The starting design was a helical minibinder of 77 residues, set against a carrier domain-containing protein from Streptomycetaceae.

Target sequence: MGTHDDGTWVEQFTQLWLEVLGVDSVTEHDDFFEIGGHSLAALRLASLIQRELEIAVDLQQVLANPRYGDLLAVAARAPRGPEAVSRVVTH

Starting design: SNLERIKAGVSILANALTAVAKGDLSKEELKEIGKKTDKTVAKVRKIPADSAEEKKARRIFLSLVRDIRLLLKEKLN

Predicted complex (target, then binder):
């Protein structure tokens, strides 16, 4: 399994971003903190990505990659599944 | 670099926020996180933030400080 899921997870990822920030659309260059995000919102986004998509993205990765396109790329490469998510959530 | 030093503070506080929000810490553990947060603030406030990237990292750092302290106040009453 060397590739990511299909484009369905990307649509779901985008919806989580929109929901957390309370916005209707996003571009590749939009920055989470410039359009109203804060650290608790970033934690909520990471938690939703983990729970709903089973993609192992943590808070540190959101904070280090606050642009939508950059975070999407991180998520594309991130480990999948409940065991991968469990490792990120515990520490 | 100053950017890397500020980002190190961000990483420390990102872990702290995650731990507090998880909600399974004792009051003693929460107080230790408060002390670690204050110590980290003291270190990072001494670092100049001149570039756009450094200023952004400092903004993220301060957001973490604010949210950690808010959660600690709520949980420690």

The binder met the target with its first and third helices. On helix 1, Val10, Ala14 and Leu17 lay against a largely nonpolar surface that included target Leu40, Leu59 and Leu63, while Ser11 and Asn15 hydrogen-bonded to target Gln60. On helix 3, Ile60, Leu64 and Leu71 added packing, and Lys56 formed a salt bridge with target Asp31. Binder Ser63 hydrogen-bonded to target Ser39, and binder Asp67 to target Ser39 and Leu40.

All structures and binding outcomes here are predictions from a modelled interface, not measurements. Each mutant was built on and compared with the best design so far, called the template.

## Mutant 1: S11G + A21S

S11G + A21S was predicted to be deleterious. Glycine kept the backbone hydrogen bond from position 11 to target Gln60 but lost the side-chain one, while Ser21, like the alanine before it, only grazed target Leu43. The lost bond or glycine's low helix propensity may have been responsible, although the changes were not separated.

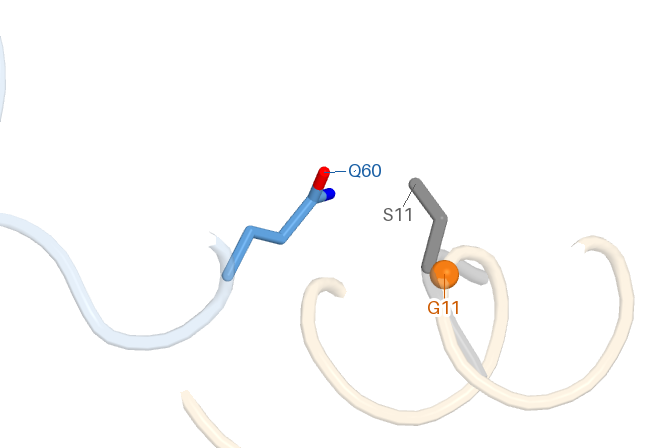
S11G beside target Gln60, with the old side chain in gray, the new one in orange and target residues in blue. Each close-up shows one of several predicted models, with close polar atoms joined by dashes; the discussion ignores those that don't recur across predictions.

## Mutant 2: T18V

With T18V, predicted affinity rose. Thr18 on helix 1 had only brushed target Leu43 and Leu59, whereas valine packed against Leu59. Exchanging a hydroxyl for a methyl group probably suited these nonpolar neighbours, even though binder Ala14 lost its packing on target Gln60. This mutant became the template.

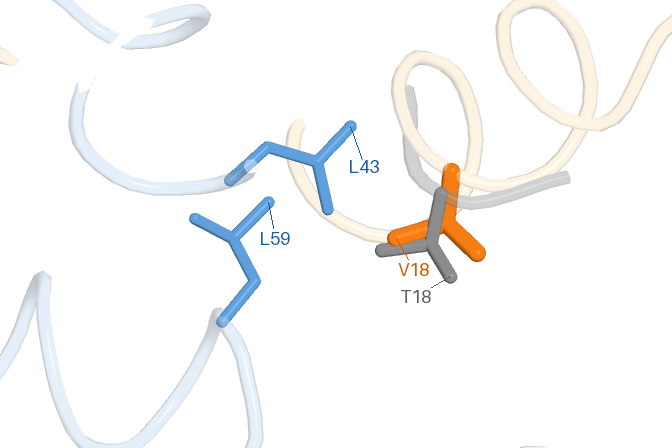
T18V with target Leu43 and Leu59.

## Mutant 3: V10E + L71K

The modelled interface deteriorated with V10E + L71K. Val10 had rested on target Leu63, which glutamate scarcely reached, while Lys71 still packed on target Leu40 as leucine had. Each change put a charge beside a target leucine, so either could have contributed.

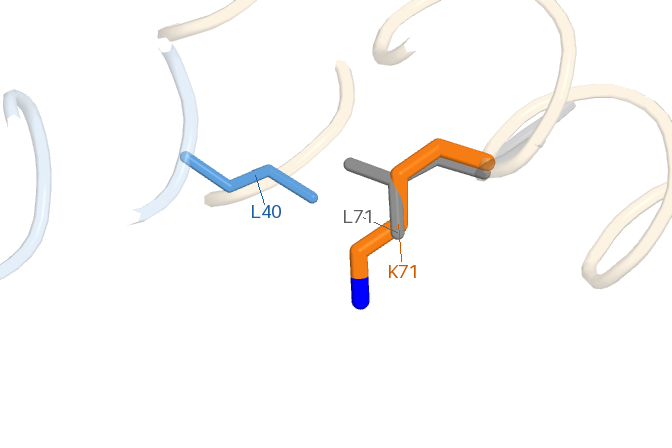
L71K with target Leu40.

## Mutant 4: D67I

D67I was predicted to be severely damaging. Binder Asp67 had hydrogen-bonded to the backbone of target Ser39 and Leu40 and to the Ser39 side chain, but isoleucine kept only the packing on Leu40. Binder Leu17 also lost contact with that leucine. Binder Ser63 and Leu64 made new bonds to target Ser39, which apparently could not replace those of the carboxylate.

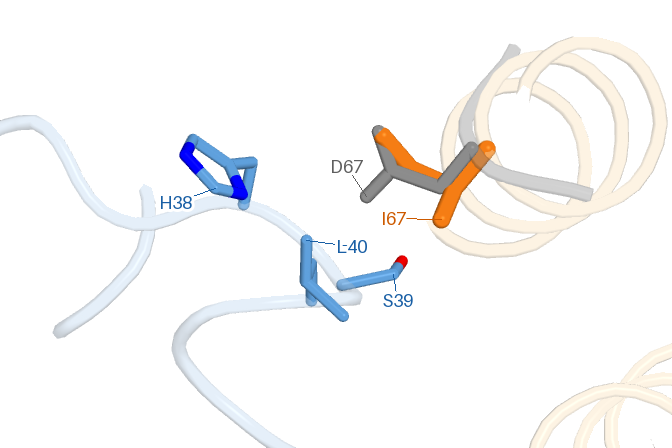
D67I with target His38, Ser39 and Leu40.

## Mutant 5: S11H + S63L

Predicted affinity fell sharply for S11H + S63L. His11 preserved the hydrogen bonds to target Gln60 and added packing there. On helix 3, the new leucine packed on target Phe33 and His38 but lacked the serine hydroxyl that had bonded to the backbone of target Ser39. That loss was the likelier cause, though the pair left it unproven.

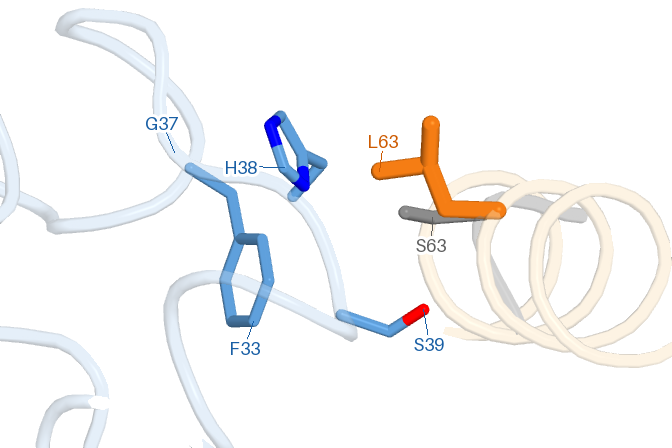
S63L with target Phe33, Gly37, His38 and Ser39.

## Mutant 6: N15E + L64S

N15E + L64S was predicted to be strongly deleterious. Glu15 gave up the asparagine's hydrogen bond to target Gln60. Ser64 traded the leucine's packing on target Ser39 and Leu63 for hydrogen bonds to Ser39, while binder Ser63 and Asp67 each lost a bond to that same serine. Both helices were affected, so the cost could not be assigned to one change.

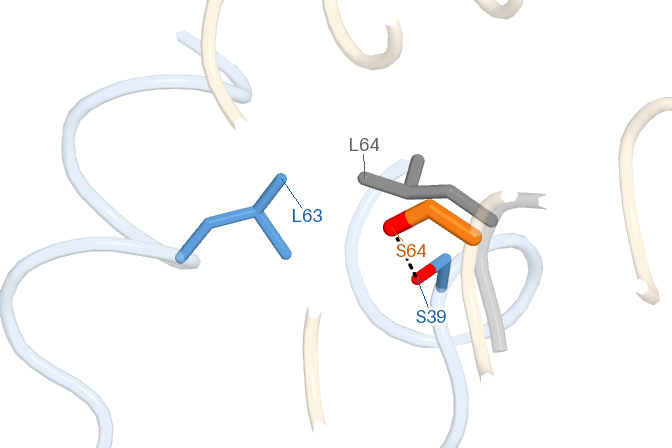
L64S with target Ser39 and Leu63.

## Mutant 7: D67A

D67A lowered predicted affinity, though less than D67I had. Alanine likewise stayed against target Leu40 while forfeiting the aspartate's hydrogen bonds to target Ser39 and Leu40. Together these mutants suggested that the polar bonds mattered, and that a bulky, branched replacement carried an additional cost.

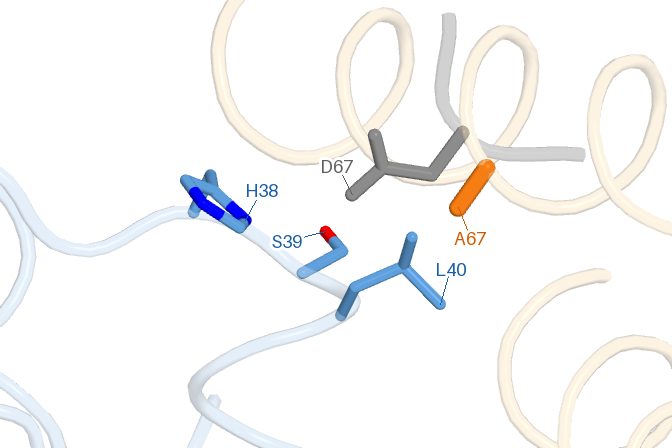
D67A with target His38, Ser39 and Leu40.

## Mutant 8: T40S

T40S was predicted to be neutral. Binder position 40 lay on helix 2, where neither threonine nor serine made lasting contact with the target, so removing a methyl group presumably mattered little. The template was retained.

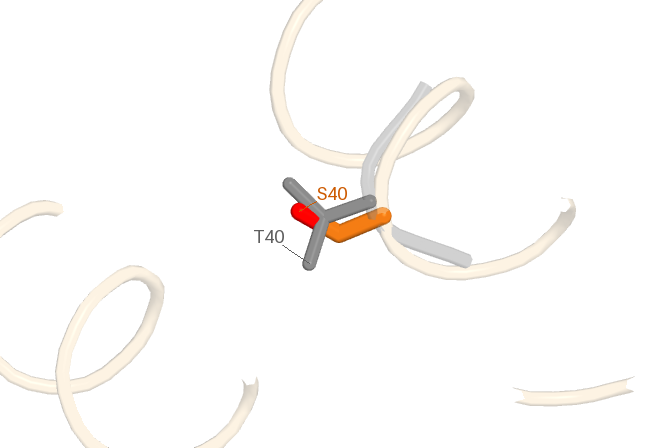
T40S, with no target residue near enough to be drawn.

## Mutant 9: A14I + R59K

The modelled interface deteriorated greatly with A14I + R59K. Ala14 had packed on target Leu59, and isoleucine extended this to target Gln60 and Leu63, but binder Ser11 and Asn15 lost their hydrogen bonds to Gln60. The larger side chain may have wedged helix 1 away from that residue. At binder position 59, a glancing contact with target Glu34 gave way to one with target Phe33.

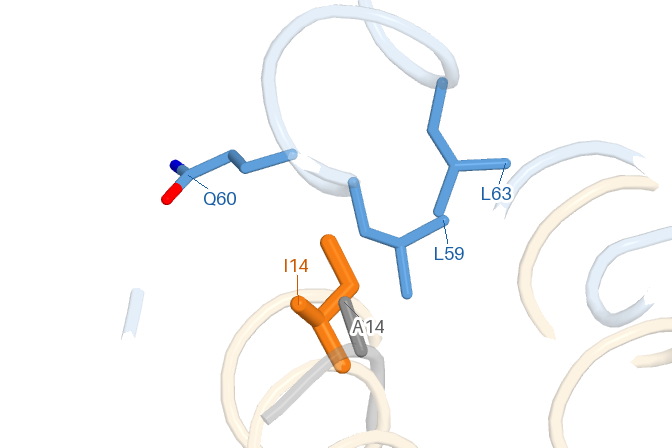
A14I with target Leu59, Gln60 and Leu63.

## Mutant 10: A14V + L64T

A14V + L64T was also predicted to be highly damaging. Val14 packed on target Leu59 and Leu63, and the bonds from binder Ser11 and Asn15 to target Gln60 again disappeared, consistent with crowding at position 14. Thr64 packed on and hydrogen-bonded to target Ser39 but no longer reached target Leu63, a second possible cost.

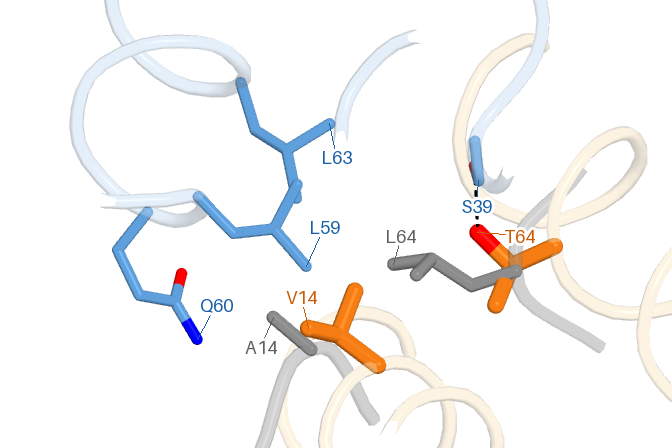
A14V + L64T with target Ser39, Leu59, Gln60 and Leu63.

## Mutant 11: I6L + R58H

Predicted affinity was essentially unchanged by I6L + R58H. Neither position 6 on helix 1 nor position 58 on helix 3 engaged the target steadily, before or after, which probably explained the tolerance. The changes were not carried forward.

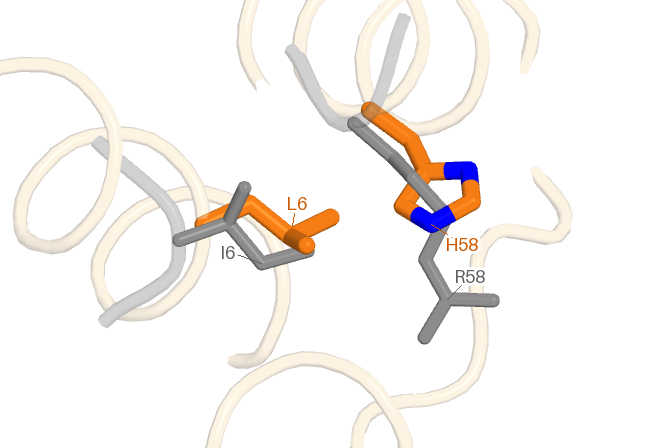
I6L + R58H, with no target residue close enough to be shown.

## Mutant 12: S63Y

S63Y caused a large fall in predicted affinity. Tyrosine packed on target Phe33 but made none of the serine's hydrogen bonds to target Ser39. Binder Ile60 lost its own contact with Phe33, and on helix 1 Val18 left target Leu59 and Ser11 lost its backbone bond to target Gln60. The ring appeared to remove a polar anchor and disturb the wider fit.

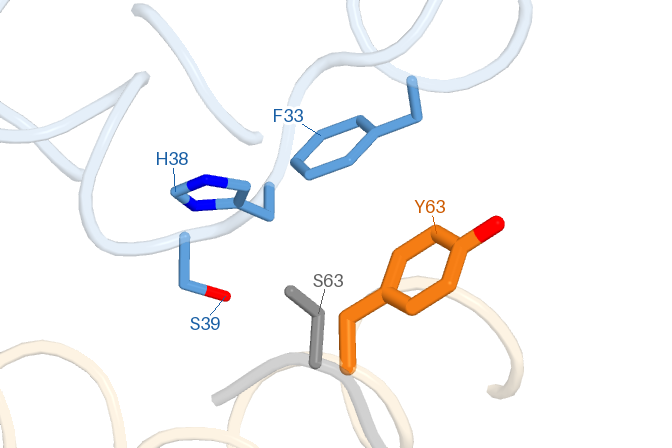
S63Y with target Phe33, His38 and Ser39.

## Mutant 13: S63E

S63E was predicted to be strongly deleterious as well. Glutamate only skimmed target Phe33, His38 and Ser39, without reproducing the serine's hydrogen bonds. Binder Asp67 also lost its bond to the backbone of target Ser39, and binder Ser11 its backbone bond to target Gln60. Polarity alone thus seemed insufficient where a short hydroxyl side chain had fitted.

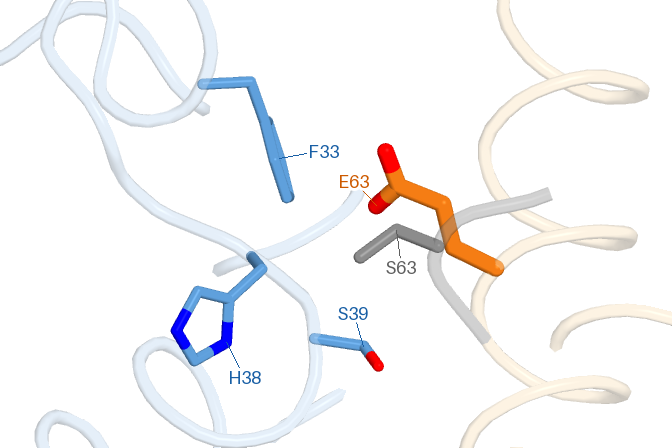
S63E with target Phe33, His38 and Ser39.

## Mutant 14: A14G + R59K

The modelled interface improved with A14G + R59K. Gly14 sat lightly against target Leu59, Gln60 and Leu63, and binder Lys59 hydrogen-bonded to the backbone of target Phe33, where arginine had merely grazed target Glu34. The gain came despite the loss of binder Ser11's side-chain bond to target Gln60 and binder Ile60's packing on target Leu63.

This mutant differed from mutant 9 only at position 14, so glycine was clearly favored there over isoleucine. Whether glycine, lysine or both produced the gain over the template remained unresolved. Both changes joined T18V in the new template.

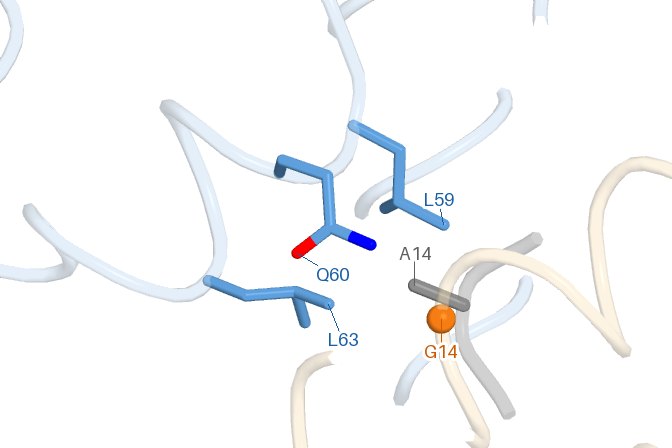
A14G with target Leu59, Gln60 and Leu63.

## Mutant 15: L17F

With L17F, predicted affinity dropped steeply. Phenylalanine kept the leucine's contacts with target Ser39, Leu40 and Leu59 and added target Leu43. However, binder Asp67 lost its packing on target Leu40 and its bond to the side chain of target Ser39. The ring probably crowded the site shared with helix 3, outweighing the contacts gained.

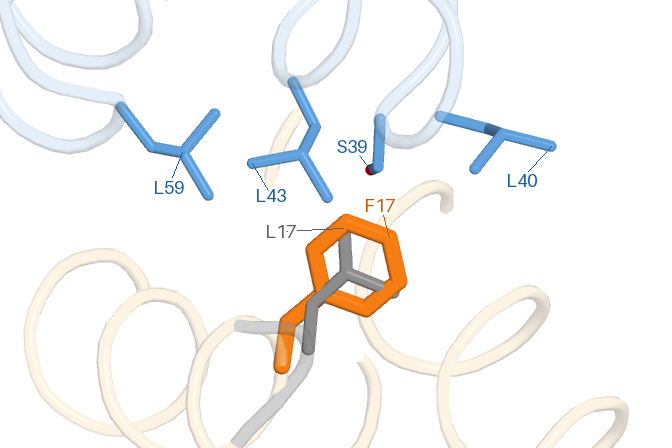
L17F with target Ser39, Leu40, Leu43 and Leu59.

## Mutant 16: K59R + L64Q

K59R + L64Q was predicted to be very damaging. Restoring arginine removed the hydrogen bond to the backbone of target Phe33, and Gln64 packed on target Ser39 but not on target Leu63. A salt bridge from binder Lys56 to target Asp31 reappeared without offsetting these losses, whose separate costs were unknown.

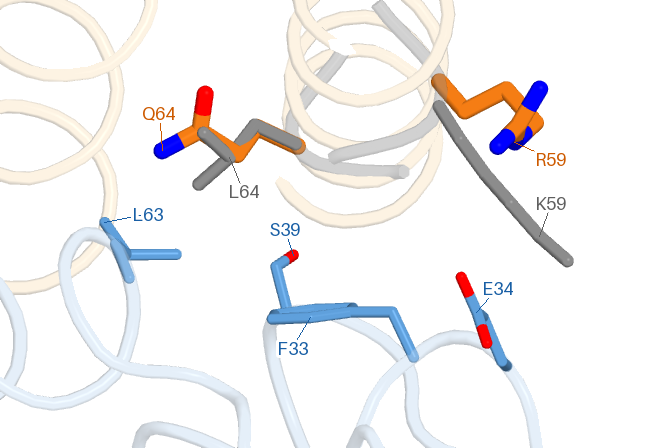
K59R + L64Q with target Phe33, Glu34, Ser39 and Leu63.

## Mutant 17: I60V + S63A

The modelled interface deteriorated substantially with I60V + S63A. Val60 kept the packing on target Phe33 and also reached target Leu63. Ala63 lost the hydrogen bonds to target Ser39, and binder Lys59 lost its bond to target Phe33. Because alanine adds no bulk, the result pointed toward a need for the serine hydroxyl, although I60V may have contributed.

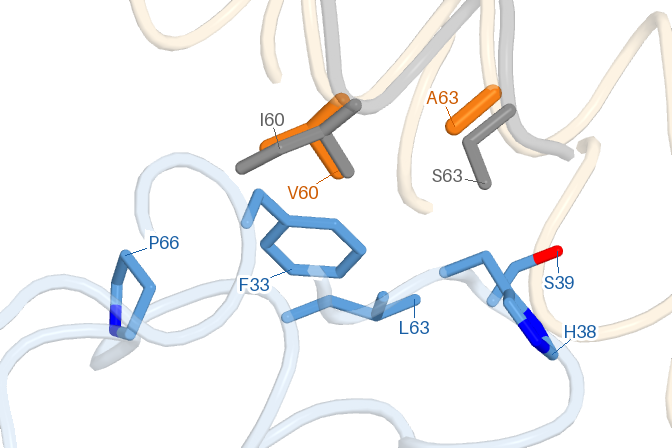
I60V + S63A with target Phe33, His38, Ser39, Leu63 and Pro66.

## Mutant 18: K56E + L64A

K56E + L64A was predicted to be severely deleterious. In the template, binder Lys56 lay near the like-charged target Arg67, and binder Leu64 packed on target Ser39 and Leu63. Glutamate might have eased that repulsion while creating another with target Asp31, and alanine removed nonpolar bulk. The mutant could not be placed reliably on the target, so no new contacts were available to explain the result.

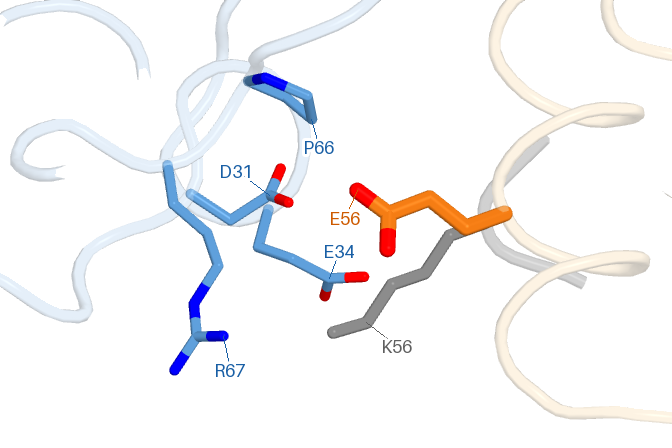
K56E with target Asp31, Glu34, Pro66 and Arg67.

## Mutant 19: S11V + S63V

Predicted affinity fell far with S11V + S63V. Val11 kept the backbone bond to target Gln60 and added packing, while Val63 packed on target Phe33 instead of hydrogen-bonding to target Ser39. Binder Lys59 and Asp67 lost their bonds to the backbone of target Phe33 and Leu40, respectively. The outcome matched every other replacement of binder Ser63, though S11V was not tested alone.

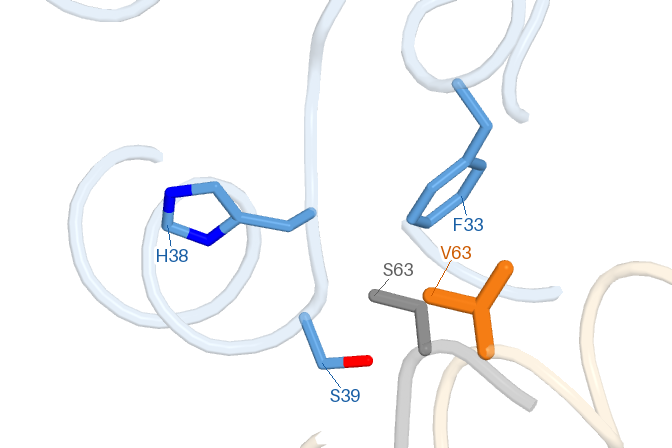
S63V with target Phe33, His38 and Ser39.

## The resulting design

The best design was mutant 14, carrying A14G + T18V + R59K. Its interface was modelled with confidence, and its predicted affinity exceeded that of the starting design.

Final design: SNLERIKAGVSILGNALVAVAKGDLSKEELKEIGKKTDKTVAKVRKIPADSAEEKKARKIFLSLVRDIRLLLKEKLN

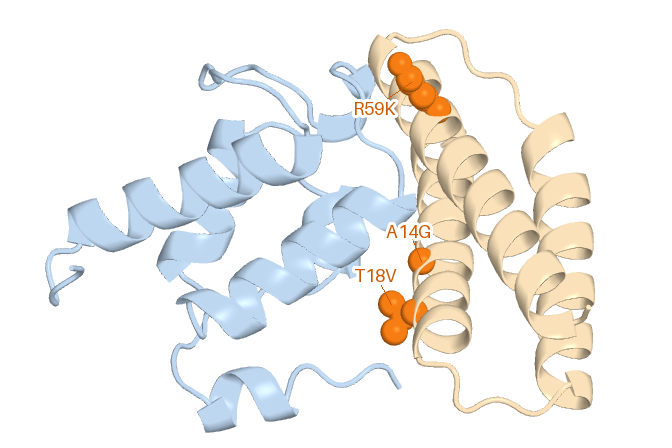
The final complex, with the target in pale blue, the binder in pale orange and side chains that differ from the start as orange spheres.

The predictions favored a precise polar fit around target Ser39 and Leu40, supplied by serine at binder position 63 and aspartate at 67. Every replacement tried at either position was unfavorable, even when it added packing. Nearby, the best design used binder Lys59 to reach the backbone of target Phe33 and binder Ile60 to pack on its side chain.

Against the target's leucines, the predictions favored aliphatic side chains of moderate size: valine at binder position 18, leucine at 17 and, on the evidence of paired changes only, valine at 10 and leucine at 64. Position 14 appeared to need glycine or alanine, leaving room for binder Ser11 and Asn15 to bond to target Gln60. Conservative changes at binder positions 6, 40 and 58 made little difference.

The modelled results argued against branched residues at binder position 14, an aromatic ring at 17, smaller or polar residues at 64, and any packing gained at the expense of the hydrogen bonds to target Ser39 and Leu40.